The target was the head decoration protein from Pseudomonadota.

Target sequence: MYAQIKTEGTYTPDALFAGETDDVVAKKIVVLGGGGVLARGAVLGKITASGKLVLSVSAANDGSEVPYAILADDDVDASGADVEAMAYFNGPFNAAALTFGDGHTAASTFDALRDKGIFLV

Starting minibinder: SSSERERRIKELEAEIRKIQEQKKGYRKVLEEVLSKPAEDEAKKQELINVYKSRLKGYDALEKKTREELKNV

Predicted complex (target, then binder):
Amino acid sequence: MYAQIKTEGTYTPDALFAGETDDVVAKKIVVLGGGGVLARGAVLGKITASGKLVLSVSAANDGSEVPYAILADDDVDASGADVEAMAYFNGPFNAAALTFGDGHTAASTFDALRDKGIFLV
Amino acid sequence: SSSERERRIKELEAEIRKIQEQKKGYRKVLEEVLSKPAEDEAKKQELINVYKSRLKGYDALEKKTREELKNV
Repeated sequence: MYAQIKTEGTYTPDALFAGETDDVVAKKIVVLGGGGVLARGAVLGKITASGKLVLSVSAANDGSEVPYAILADDDVDASGADVEAMAYFNGPFNAAALTFGDGHTAASTFDALRDKGIFLV
Repeated sequence: SSSERERRIKELEAEIRKIQEQKKGYRKVLEEVLSKPAEDEAKKQELINVYKSRLKGYDALEKKTREELKNV
């Protein structure tokens, strides 16, 4: 495995990032099964009781209503079983490239995401 | 205008269908969890509670969206 390549002051080739990615932390997480297929850039919340992540929906009452991380992998099929995937825990993101769950917008989630070091541009 | 109201109705109906698809997915998994014995009943109950809470959130969202639809 090659050493990680850092790119200063440039955007990545995909549209997801809106700035420098040098300090972006990506970690493995578990997506709770049943919610269907999630795309890269889905805004995830964490279910407090299980630690598993789902698309963040404002009407939830299990902790996942609070935006927590951004899905890094594409075409994550969590329609049945739980699925391991990678998620970003900080960084500068293009708000237009994100997928918000029902009841959430870039504006409504800005402060919660900023508190985690996730900046919407 | 009549065409603006028709557009809004279709948007809300599409939102309701998305919510119903989310509920269908989580309900299917909950039914599978309920139907199978588990070695650790406490962990099974925790999983049941997670799915029930998830479904309750979507029920509330659907109700709110249907109320909005009535007022268009």

Every structure and binding outcome here came from computation, with none measured by experiment.

We began with Y26F+S53A+G57S, which appeared to impair predicted binding relative to the starting design. On the binder's first helix, F26 kept the tyrosine's packing against target G34 and G35 and its backbone hydrogen bond to G34. On the second helix, A53 stayed at the margin, while S57 settled against target A60. These contacts offered no clear reason for the decline, and we kept the starting design.

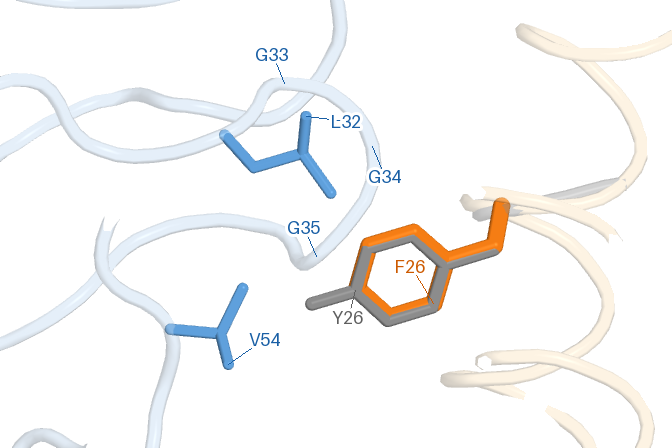
Y26F beside target L32, G33, G34, G35 and V54, with the old side chain gray, the new one orange and target residues blue. Only one of the repeated predictions is pictured each time, with dashes for its possible hydrogen bonds; only those that persist from model to model count as bonds in the text.

In the V29Q+L47E+L61Y variant, predicted recognition of the target was better. Binder V29 had simply rested on target G80, whereas glutamine also made a hydrogen bond to its backbone. A glycine has no side chain to grip, so a polar group that reaches the backbone plausibly suits it. Binder position 47 still only grazed target K52, and Y61 lay against target V57 and A59, where leucine had met A59 and D102.

Nearby, binder Y26 spread onto target L32 and G33 but lost its backbone hydrogen bond. No single edit could claim the gain, and all three went forward as the best design so far.

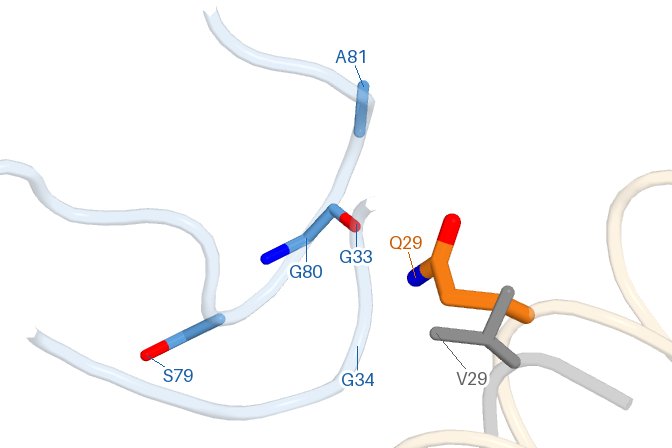
V29Q with target G33, G34, S79, G80 and A81.

With E47L+V50I+G57L, modelled binding improved over the best design so far. Binder I50, slightly larger than valine, kept the contact with target L32 and reached target I47 too. The glycine at binder position 57 had hardly met the target, but leucine nestled against target V57, A59 and A60. Both edits probably helped by covering nonpolar surface, while the restored L47 remained peripheral. A salt bridge from binder K18 to target D102 was lost, yet this became the best design so far.

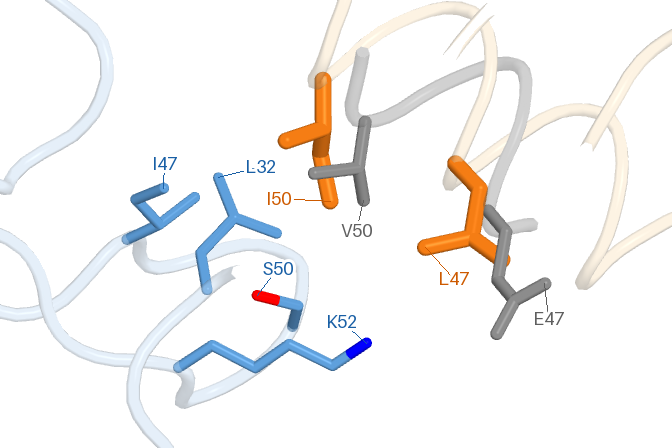
V50I+E47L with target L32, I47, S50 and K52.

E15S+G25S+L47N appeared to weaken predicted binding. Binder S15 removed a negative charge close to target D102, S25 gained a hydrogen bond to the backbone of target G34, and N47 stayed at the edge. However, binder I50 came away from target I47, binder L57 from target V57, and binder E46 from target A49. That lost packing may have outweighed the polar gains, and the edits were dropped.

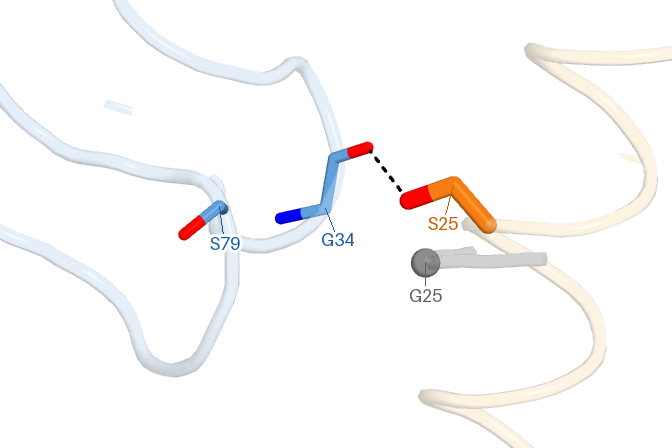
G25S with target G34 and S79.

In the Y26F+Y51F+Y58G variant, predicted recognition was far poorer, and no reliable bound structure emerged. Binder Y26 had covered the target's glycine loop, G33 to G35. Binder Y51 had leaned on target L32 and hydrogen-bonded to the G33 backbone, presumably through the hydroxyl that phenylalanine lacks. Binder Y58 had only brushed the target, but glycine there could have loosened the helix. We could not separate these effects, and kept none of the edits.

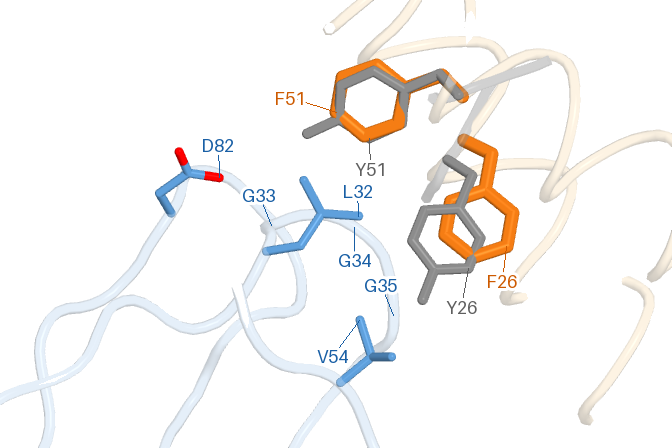
Y26F+Y51F laid onto the earlier design's pose, with target L32, G33, G34, G35, V54 and D82.

Next came Y61L alone, and computed binding improved over the best design so far. Returning to leucine gave up contact with target A59 but kept target V57 and D102, and binder K64 now formed a salt bridge with D102. Perhaps the smaller side chain let that charge pair settle. Because this edit stood alone, the preference for leucine over tyrosine could be assigned to this position. It became the best design so far.

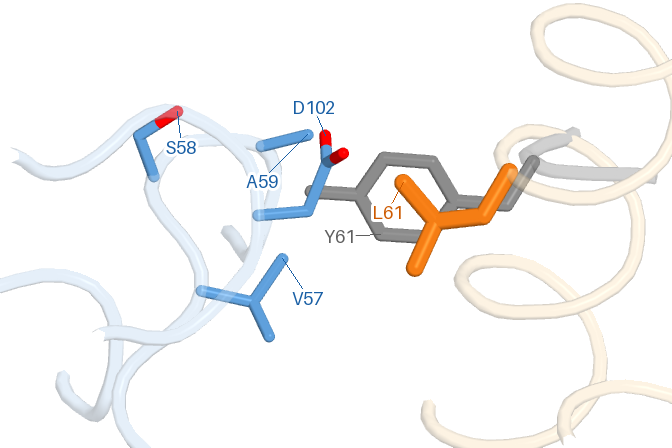
Y61L with target V57, S58, A59 and D102.

G25N+Y26R+R54Q appeared to impair predicted binding severely, leaving no trustworthy model of the complex. Binder G25 had sat near target G34 and S79, where asparagine might have been crowded. R26 put a flexible, charged chain where a flat ring had lain over the glycine loop. Binder R54 had rested on target L32, formed a salt bridge with D62 and hydrogen-bonded to S64, a combination that shorter, neutral glutamine could not reproduce. The edits were set aside.

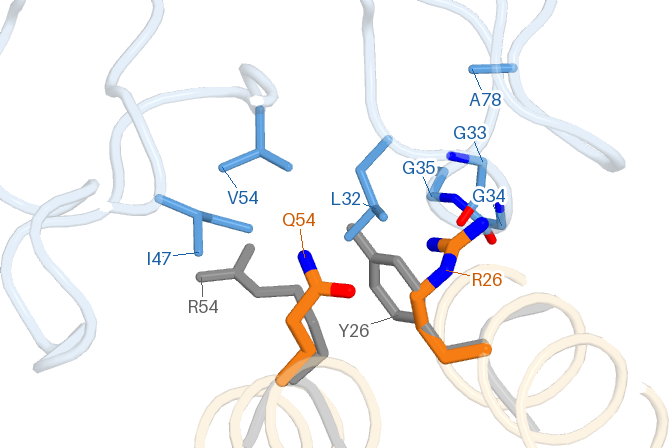
R54Q+Y26R laid onto the earlier design's pose, with target L32, G33, G34, G35, I47, V54 and A78.

For L47Q+Y58R+L61I, modelled recognition was much poorer, with the binder's placement uncertain. Binder L47 and Y58 had made only glancing contact with the target, though they may have supported the binder's own fold. Isoleucine branches closer to the backbone than leucine and might have fitted less well against target V57 and D102. The cause stayed unclear, and the best design so far stood.

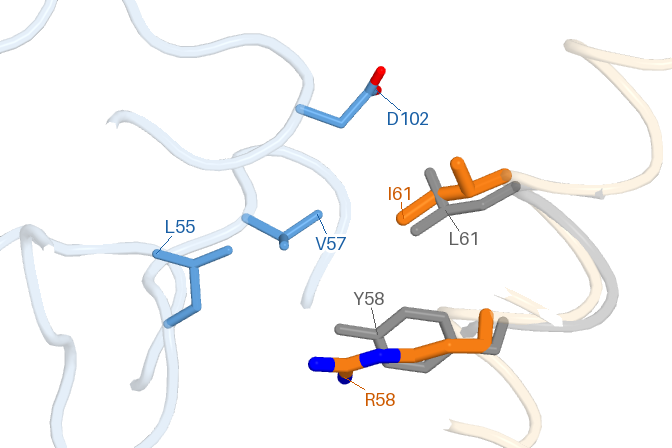
L61I+Y58R laid onto the earlier design's pose, with target L55, V57 and D102.

With E46V+I50F+S53H, predicted binding deteriorated sharply, and no dependable complex was modelled. Binder E46 had touched target A49, and binder I50 had fitted among target L32, I47 and A49. A phenyl ring may have been too bulky for that spot, as might histidine at binder position 53, beside target N61 and D62. None of these edits was retained.

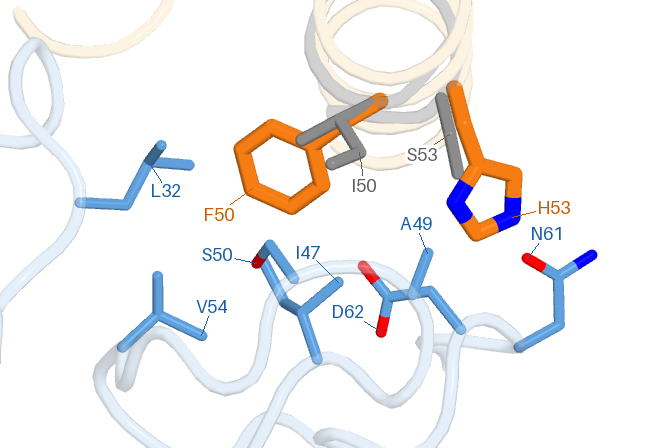
I50F+S53H laid onto the earlier design's pose, with target L32, I47, A49, S50, V54, N61 and D62.

S1G+Q22A+Q29K appeared to cut predicted binding greatly. The binder's first residue had no steady contact before or after. Binder A22 still touched target G35 but lost glutamine's hydrogen bond to its backbone. Binder K29 lost both the hydrogen bond and the packing at target G80, and merely skimmed the loops, even with acidic D82 nearby.

Binder Y26 also lost its backbone bond to target G34, and binder I50 slipped off target L32. This suggested that one or both glutamines helped seat the binder, and both stayed.

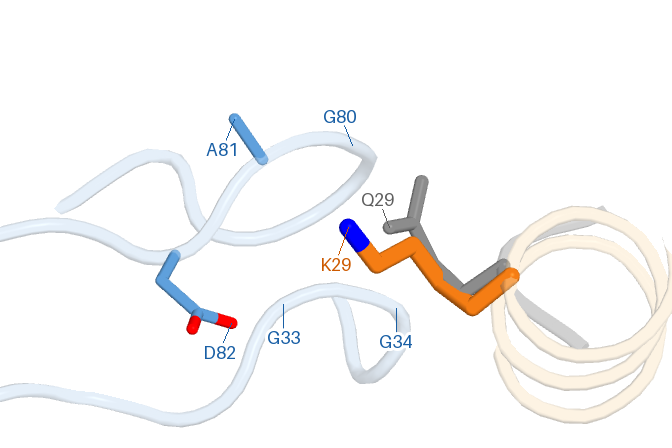
Q29K with target G33, G34, G80, A81 and D82.

In the E46R+Y51R+L61E variant, computed recognition was far poorer, and the binder found no convincing position. R46 reversed the binder's charge beside target A49, and R51 removed the aromatic ring from beside target L32. E61 replaced a leucine next to target V57 and D102 with an acid, which would be expected to repel the aspartate. Any of these might have contributed, and all were discarded.

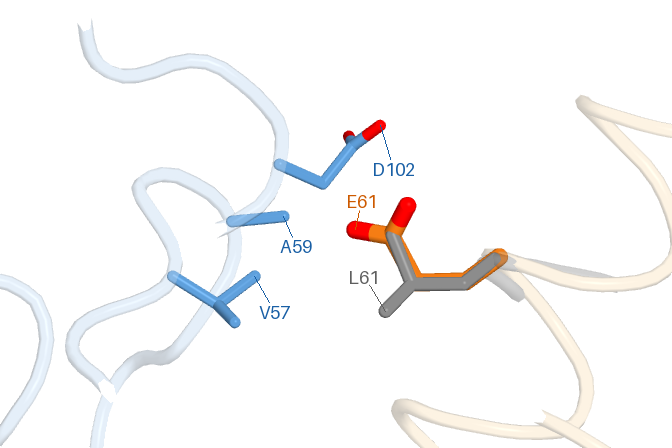
L61E laid onto the earlier design's pose, with target V57, A59 and D102.

With Y51T+L57Y+K64R, modelled binding fell far below the best design so far, without a reliable bound arrangement. Threonine was probably too short to bridge target L32 and G33 as binder Y51 had. Tyrosine may have overfilled the space binder L57 occupied against target V57, A59 and A60. R64 kept the charge that had paired with target D102, but changed its shape. We carried nothing forward.

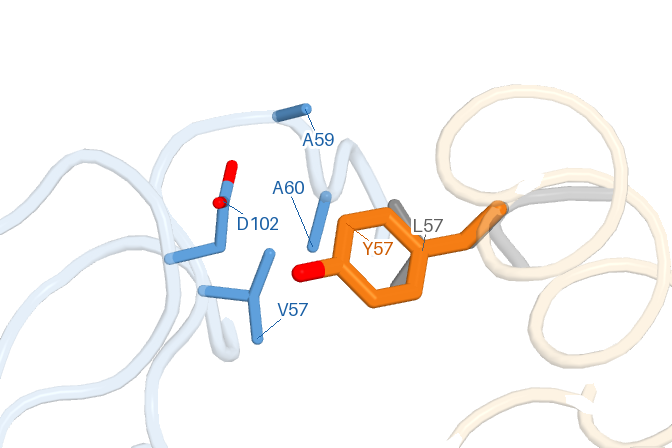
L57Y laid onto the earlier design's pose, with target V57, A59, A60 and D102.

R54Q by itself appeared to have essentially no effect on predicted binding. The binder lost arginine's contacts with target L32 and S64, and its salt bridge to target D62 became a hydrogen bond. So a well-connected residue proved replaceable, which pointed to G25N, Y26R or their combination with it as the likelier source of the earlier large drop. With no gain to show, we kept arginine.

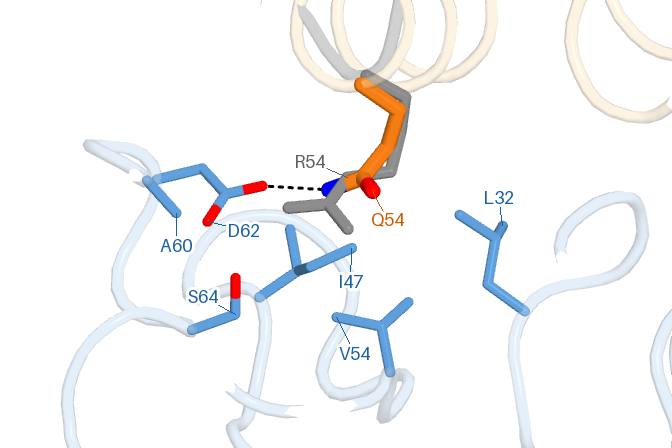
R54Q with target L32, I47, V54, A60, D62 and S64.

In the Y26R+Y51G+L57R variant, predicted recognition was much poorer, and no credible complex emerged. The binder lost both tyrosines that had met the target's L32 to G35 stretch, and R57 brought a charge to the nonpolar patch around target A59. Both contact regions were probably disturbed, so the edits were rejected.

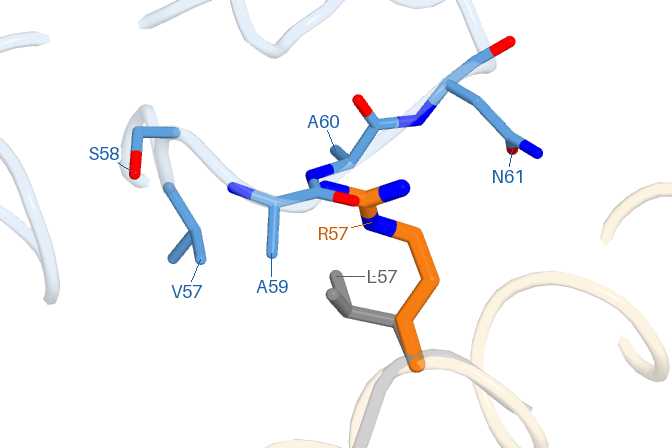
L57R laid onto the earlier design's pose, with target V57, S58, A59, A60 and N61.

With G25M+L57F+L61D, computed binding deteriorated steeply, and the binding mode was unresolved. M25 added bulk near target G34, F57 put a rigid ring where leucine had fitted, and D61 brought an acid toward target D102. Crowding and charge repulsion were both plausible explanations, and the best design so far was unchanged.

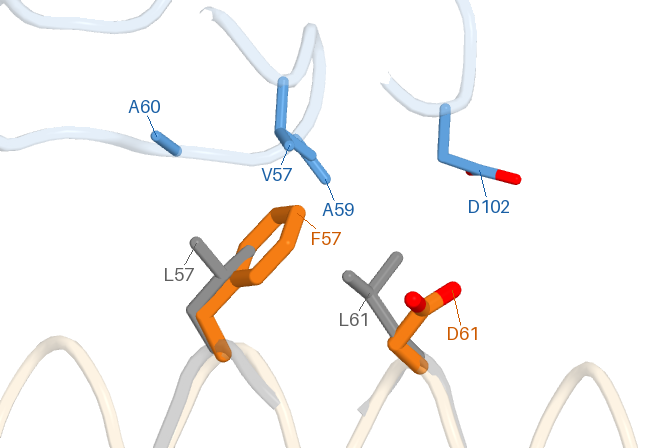
L57F+L61D laid onto the earlier design's pose, with target V57, A59, A60 and D102.

Y26G+Y51F+K64R appeared to impair predicted binding heavily, again without a dependable structure. G26 stripped away the binder's ring over the glycine loop, F51 lacked the hydroxyl that likely bonded to target G33, and R64 altered the partner of target D102. Lost tyrosine contacts seemed the likeliest cause, though that remained an inference, and these edits were dropped.

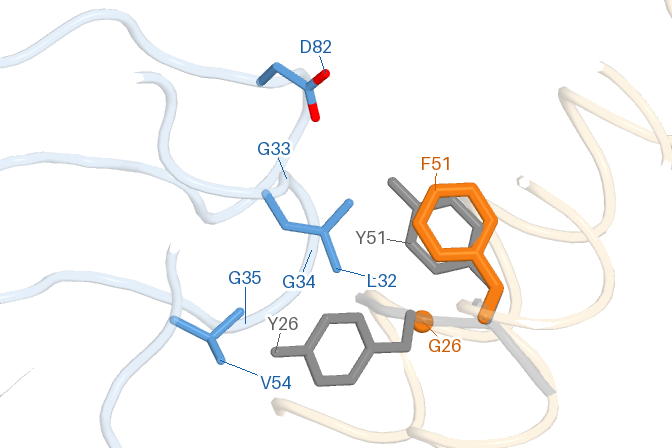
Y26G+Y51F laid onto the earlier design's pose, with target L32, G33, G34, G35, V54 and D82.

The best design overall was therefore the one reached with Y61L. Positions 47 and 61 had both returned to leucine, so it differed from the start by V29Q+V50I+G57L. Its predicted binding was far better than the start's, and its interface was modelled with confidence.

Final minibinder: SSSERERRIKELEAEIRKIQEQKKGYRKQLEEVLSKPAEDEAKKQELINIYKSRLKLYDALEKKTREELKNV

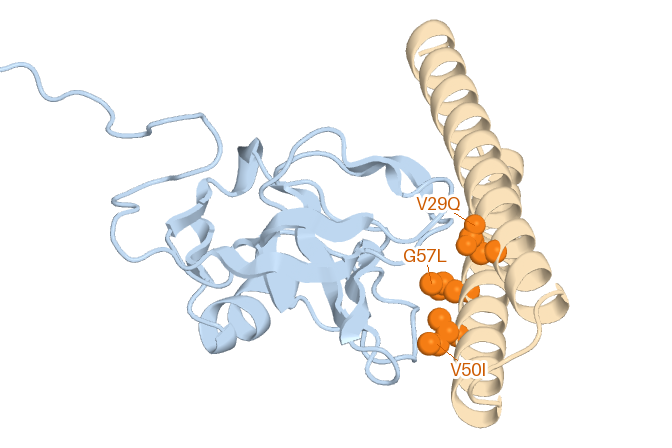
The whole final complex, with the target pale blue, the binder pale orange and the side chains that differ from the start as orange spheres.

So what did this target want? Along its glycine-rich loops, the predictions favored side chains that could lie against or hydrogen-bond to exposed backbone. These were binder Q22 at target G35, Q29 at G80, Y26 across G33 to G35, and Y51 at L32 and G33.

On its nonpolar patches, they favored medium-sized aliphatic residues: binder I50 against target L32, I47 and A49, binder L57 against target V57, A59 and A60, and binder L61 against target V57 and D102. Binder K64 supplied a positive partner for D102, while binder position 54 accepted either arginine or glutamine opposite target D62.

The predictions disfavored losing the binder's Y26, Y51 or the two glutamines, enlarging G25, placing aromatic rings at 50, 57 or 61, and introducing charge at 57 or acids at 61. Only Y61L and R54Q were tested alone, so the other preferences remained inferences from edits made together.